# Substitutions in a minibinder against a Verrucomicrobiota translational repressor

The starting design is a 91-residue minibinder that lays three β-strands against its target, the cytotoxic translational repressor of a toxin-antitoxin stability system from Verrucomicrobiota. All structures and effects on binding are a model's predictions, presumably reasonable but not measured.

Target sequence, possibly one domain of the protein: MFQIIFNELSAAEISALPKTLQLDLLAEFQILPEDLDRLDSSRFGLLERDGKRLYRYRAKDYRIYFEKTPEGITVHRVLHKNTLRDFLFRTKLPTGEDEQLKERREFWNLIEQGERTRKKT

Starting binder: SEENRRIKEEAIEQAERLRRRFPNFSEEIFEALVRRAQDAIKELVAQGARIYAIAVAPDKRNGKWYARVRGYYWDKNGQLILTQFGAVELN

Structure prediction before any mutation:
Amino acid sequence: MFQIIFNELSAAEISALPKTLQLDLLAEFQILPEDLDRLDSSRFGLLERDGKRLYRYRAKDYRIYFEKTPEGITVHRVLHKNTLRDFLFRTKLPTGEDEQLKERREFWNLIEQGERTRKKT
Amino acid sequence: SEENRRIKEEAIEQAERLRRRFPNFSEEIFEALVRRAQDAIKELVAQGARIYAIAVAPDKRNGKWYARVRGYYWDKNGQLILTQFGAVELN
Repeated sequence: MFQIIFNELSAAEISALPKTLQLDLLAEFQILPEDLDRLDSSRFGLLERDGKRLYRYRAKDYRIYFEKTPEGITVHRVLHKNTLRDFLFRTKLPTGEDEQLKERREFWNLIEQGERTRKKT
Repeated sequence: SEENRRIKEEAIEQAERLRRRFPNFSEEIFEALVRRAQDAIKELVAQGARIYAIAVAPDKRNGKWYARVRGYYWDKNGQLILTQFGAVELN
């Protein structure tokens, strides 16, 4: 059965938003069962490091970072683009946002915080 | 009840958008989409989910009509579960 799971941290990130924005983001964040075979499409970003595959969905000014699971997906973080901009501002490369972020250890530390929240439950 | 009326109205609205977009959209398909959406809503509500989105579209891979209902609930561990368990394909 297909599930999209926001762990404790990413669920808290959604909950901190005004109610109407929460609902708008959830409605815009449309990952379908049939999308699991096509997560490498132009609708999703792919960030890889050390064999870890992280997918990104753009919803309004937010980036939703998730991993594929056998039964669906698990969301590790819901981050505002301004939070990510601090990592990008130091480097004015012509490469895209995902390409810059995947090279930053600080970015992966943020993602791993979400992953570790899942393990504690 | 008001919630059931709202859910039925949302399903009808989605099906009307399809009718305008796809001229081959028959009355039989319209009624089937509405019925399947209502059944999916009942299934999700029985699981304790609150409905937040209904989508009706052709599946690009096989041309079949598709009614998908989405719900959410909070589990006891503070996780937010989005369920598309009521997602259905229509012939």

On binder strand 3, Leu80 and Leu82 pair backbone to backbone with target Phe6 and Ile4. On strand 2, Arg70 hydrogen-bonds to the backbone of target Phe29, and Arg68 forms a salt bridge with target Glu34. On strand 1, Tyr52 rests against a target helix at Leu26 and Ala27.

Each candidate carries one binder substitution and is compared with the parent sequence, the best design so far. Only improvements are carried forward.

## Q84K

In the Q84K candidate, predicted recognition of the target is poorer. Gln84, on binder strand 3, lies against target Phe2, whereas the lysine candidate cannot be placed reliably on the target. A charge may be harder to accommodate than a neutral amide beside this aromatic ring.

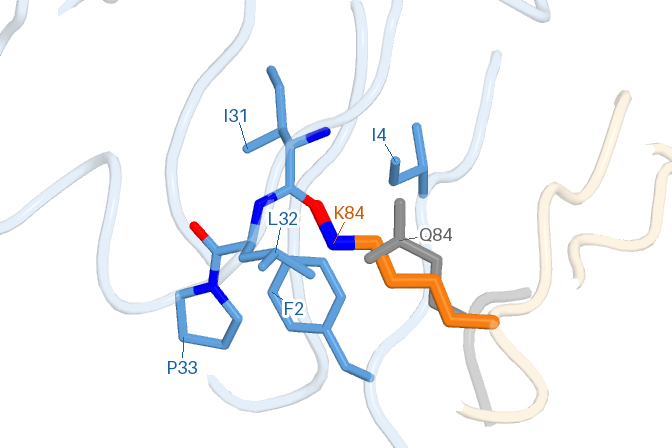
Q84K, with the old side chain in gray, the new in orange, and target Phe2, Ile4, Ile31, Leu32 and Pro33 in blue. Only one of the repeated predictions is pictured each time, with dashes for its possible hydrogen bonds; some don't hold up in repeat predictions, and the text doesn't count them.

## L80W

With L80W, the binder is expected to bind more strongly. Like leucine, tryptophan on strand 3 touches target Phe6 and pairs with its backbone, and the larger ring may cover this hydrophobic patch better. Elsewhere, binder Asp59 and Arg61 gain contacts in the target's Gln30–Leu32 stretch, while binder Tyr52 leaves target Leu26, Gln79 leaves target Asn7, and the Arg68 salt bridge breaks. L80W joins the parent sequence.

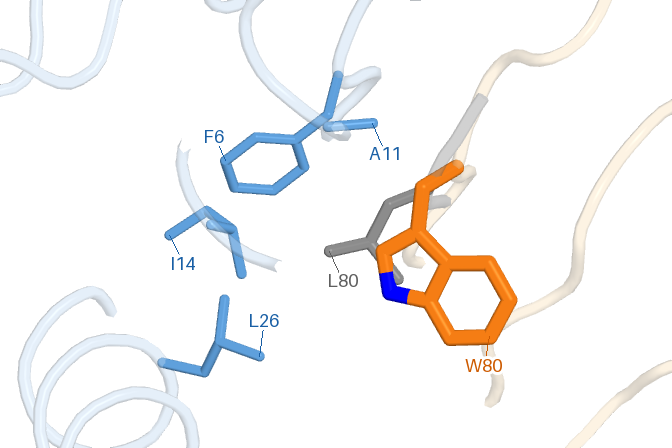
L80W beside target Phe6, Ala11, Ile14 and Leu26.

## F85T

Consider F85T: relative to the parent sequence, computed affinity is lowered. Phe85, on binder strand 3, meets target Met1 in the starting design, and with threonine no dependable binding arrangement emerges. The small polar side chain probably cannot replace the ring's hydrophobic contact.

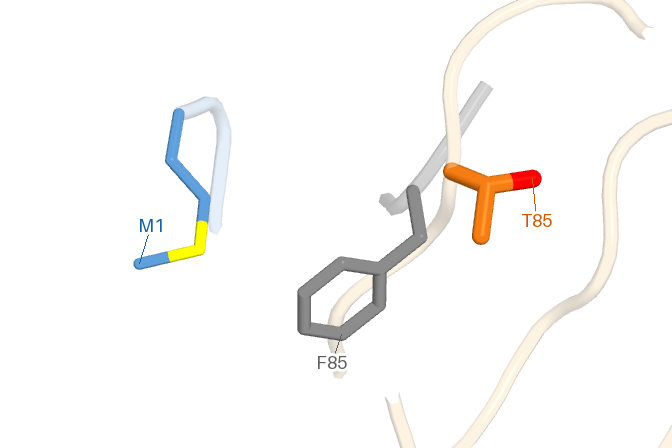
F85T beside target Met1.

## Y52L

When introduced into this binder, Y52L greatly improves predicted binding. Neither the parent's tyrosine nor the new leucine on strand 1 touches the target consistently, so the effect seems indirect. The binder shifts, bringing its Ala57 against target Ala27 and its Tyr72 against target Phe6 and Leu26. These hydrophobic contacts may outweigh those lost between binder Trp74 and target Ala11, and between binder Gln79 and Ile81 and target Ile5. Y52L is retained alongside L80W.

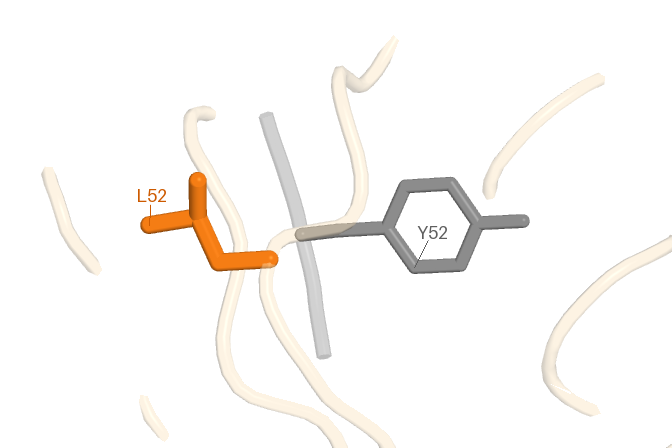
Y52L, with the old binder overlaid on the new pose and no target residue near enough to draw.

## R70V

In the R70V candidate, modelled recognition is poorer. Arg70, on binder strand 2, hydrogen-bonds to the target backbone at Leu26 and Phe29 and lies against target Gln30. Valine makes no lasting contact. Losing those bonds presumably costs more than is gained as binder Arg68 meets target Gln30 and binder Leu82 meets target Leu26.

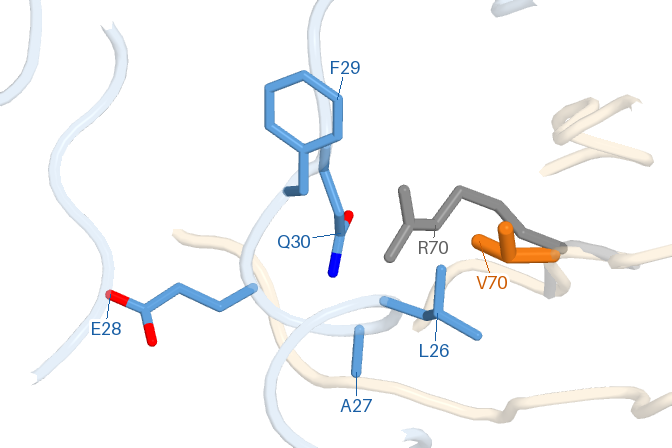
R70V beside target Leu26 through Gln30.

## Y73T

With Y73T, the binder is expected to bind much less strongly. Tyr73, on strand 2, only grazes target Gln3, and threonine has no regular partner, which hardly explains so large an effect. Tyrosine may instead support its neighbor, since binder Tyr72 loses target Phe6. New contacts from binder Gln79 and Trp80 to target Ile5 and Leu26, respectively, do not compensate.

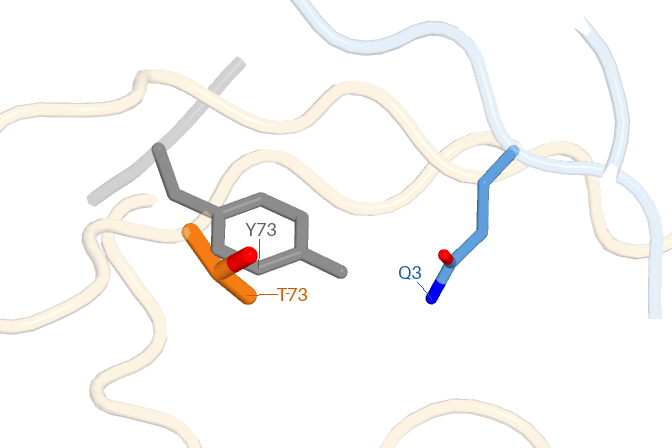
Y73T beside target Gln3.

## T83K

Consider T83K: predicted affinity is neither appreciably raised nor lowered. Thr83, on binder strand 3, brushes target Met1 and Phe2, and lysine brushes only Met1, suggesting a peripheral site. Binder Asp59 gains a salt bridge to target Arg43 without evident benefit. The parent sequence keeps threonine.

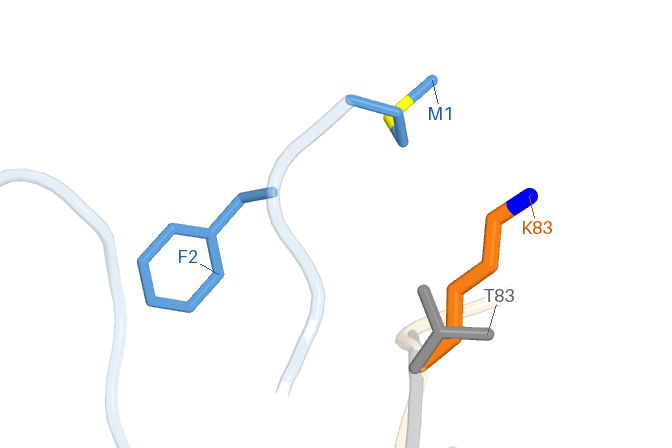
T83K beside target Met1 and Phe2.

## P58H

Introducing P58H severely impairs computed binding. The backbone of Pro58, on binder strand 1, hydrogen-bonds to target Gln30, whereas the histidine candidate's position on the target is uncertain. Proline's rigid ring may hold the backbone in the shape this bond requires.

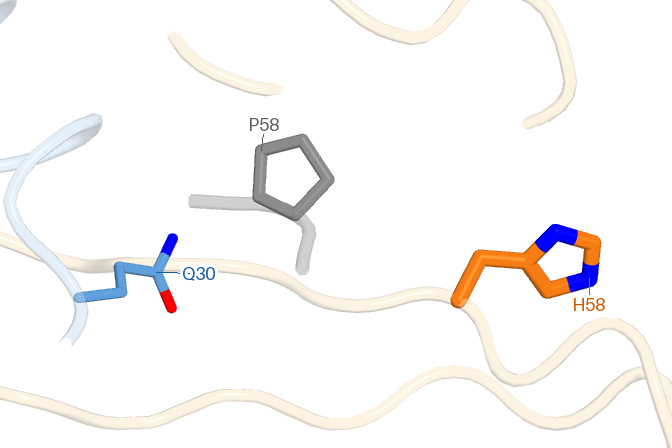
P58H beside target Gln30, with the candidate overlaid on the parent's pose.

## R68K

In the R68K candidate, predicted recognition is poorer. Arginine and lysine at this strand 2 position both make glancing contact with target Gln30 and Leu32. The charge is preserved, and the contacts do not explain the difference.

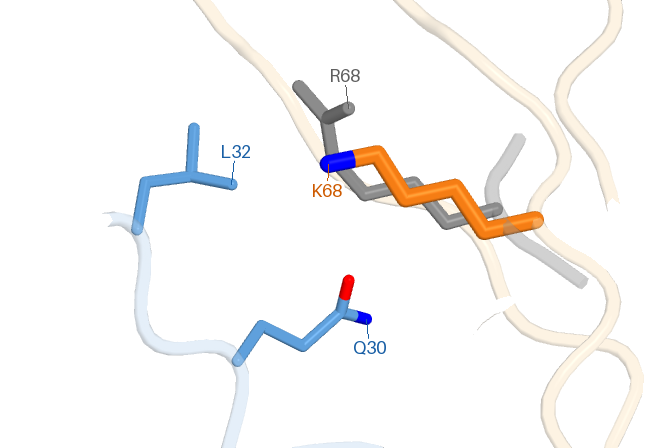
R68K beside target Gln30 and Leu32.

## I81N

With I81N, the binder is expected to bind less strongly. Ile81, on strand 3, rests against target Gln3, while asparagine only skims target Ile4 and Ile5. Branched isoleucine favors β-strands, so it may also steady the backbone pairing on either side.

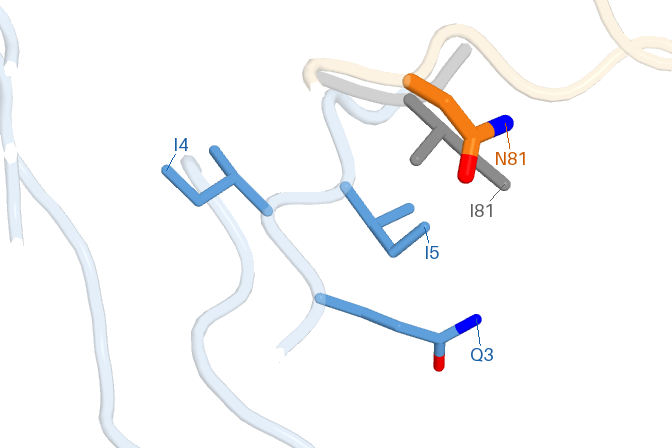
I81N beside target Gln3, Ile4 and Ile5.

## R61W

Consider R61W: modelled affinity is sharply lowered. Arg61, on binder strand 1, hydrogen-bonds to the backbone of target Gln30, lies against target Leu32 and forms a salt bridge with target Asp35. Tryptophan retains only the Leu32 contact, suggesting that bulk cannot replace the polar interactions.

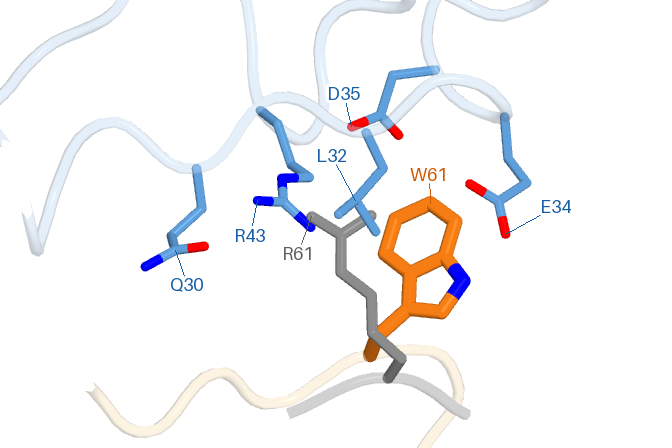
R61W beside target Gln30, Leu32, Glu34, Asp35 and Arg43.

## R70E

Introducing R70E severely impairs predicted binding. Glutamate loses arginine's hydrogen bonds and only brushes target Leu26, Ala27, Phe29 and Gln30. Binder Pro58 also loses its bond to target Gln30. A carboxylate cannot donate hydrogen bonds, and the backbone carbonyls at the end of this target helix probably repel it.

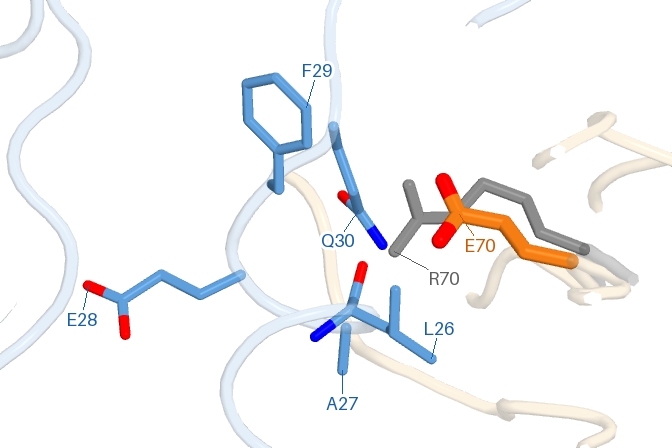
R70E beside target Leu26 through Gln30.

## R68L

In the R68L candidate, computed recognition is far poorer. Leucine settles against target Gln30, whereas arginine lightly touches both that residue and target Leu32. These contacts leave the large loss unexplained, although the milder result with lysine suggests that positive charge or a long polar side chain helps.

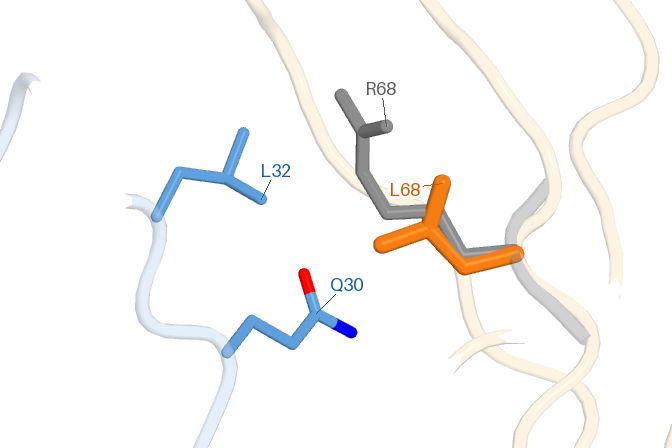
R68L beside target Gln30 and Leu32.

## R61K

With R61K, the binder is expected to bind less strongly. Lysine preserves arginine's interactions with target Gln30, Leu32 and Asp35, but its charge sits near target Arg43. Repulsion may contribute, or lysine may make the same bonds with poorer geometry.

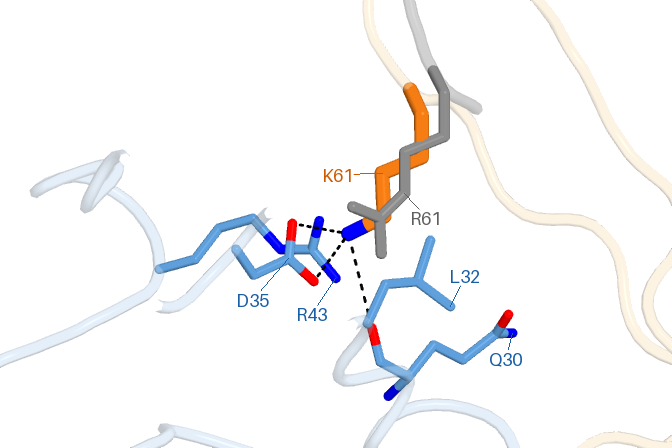
R61K beside target Gln30, Leu32, Asp35 and Arg43.

## R70I

Consider R70I: predicted affinity is lowered. Isoleucine keeps the contact with target Gln30, and binder Leu82 reaches target Leu26, but arginine's bonds to the target backbone disappear. As with valine and glutamate, the missing hydrogen-bond donor is the likely cost.

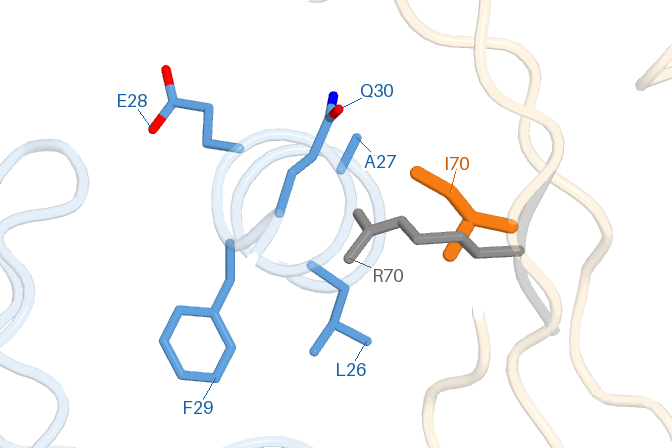
R70I beside target Leu26 through Gln30.

## R61H

Introducing R61H impairs modelled binding. Histidine stays against target Leu32 and both touches and hydrogen-bonds to target Glu34, but gives up the bonds to target Gln30 and Asp35. The replacement polar contact may explain why it fares less badly than tryptophan.

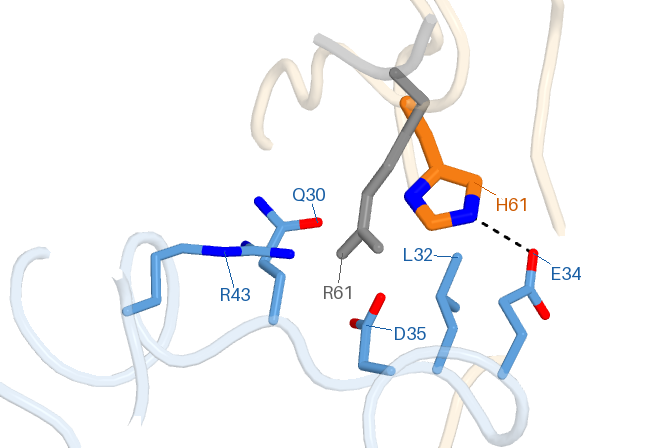
R61H beside target Gln30, Leu32, Glu34, Asp35 and Arg43.

## A55L

In the A55L candidate, predicted recognition is better. Ala55, on binder strand 1, has no persistent partner on the target, while leucine reaches target Leu23 and Leu26. The longer side chain probably fills a gap over this hydrophobic helix face. A55L is carried forward.

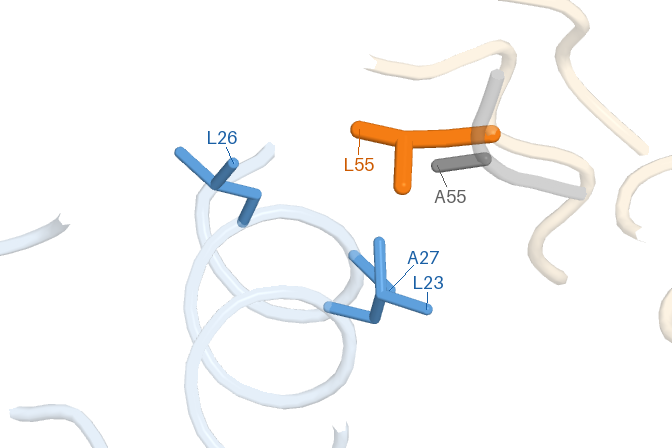
A55L beside target Leu23, Leu26 and Ala27.

## Y52L, A55L and L80W together

The best design combines these three substitutions. Its interface is modelled with confidence, and its predicted binding is far better than that of the starting design.

Final binder: SEENRRIKEEAIEQAERLRRRFPNFSEEIFEALVRRAQDAIKELVAQGARILAILVAPDKRNGKWYARVRGYYWDKNGQWILTQFGAVELN

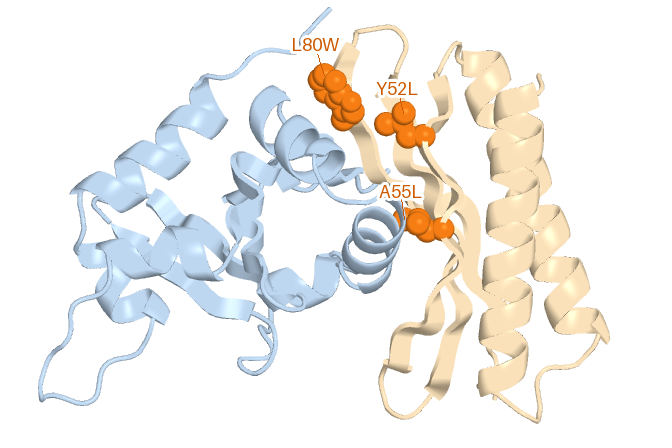
The final complex, with the target in pale blue, the binder in pale orange, and the side chains from Y52L, A55L and L80W as orange spheres.

The predictions favor a binder that pairs with the target's strand and covers the adjoining hydrophobic surface. Binder Trp80 and Leu82 supply the backbone pairing, with the large tryptophan also reaching target Glu8, Ala11 and Lys120 in the final design. Binder Leu55, Ala57 and Tyr72 provide nonpolar cover for target Phe6, Leu23, Leu26 and Ala27. Leucine is preferred to tyrosine at binder position 52, apparently for how it lets the binder sit.

Along the end of the target helix and the following loop, the predictions favor arginine. Binder Arg70 donates hydrogen bonds to the target backbone, binder Arg61 pairs with target Asp35, and binder Arg68 lies against target Leu32. Even lysine falls short at positions 61 and 68. The predictions argue against hydrophobic replacements for these arginines, an acid at 70, lysine at 84, histidine in place of Pro58, and small polar residues in place of binder Tyr73, Ile81 or Phe85.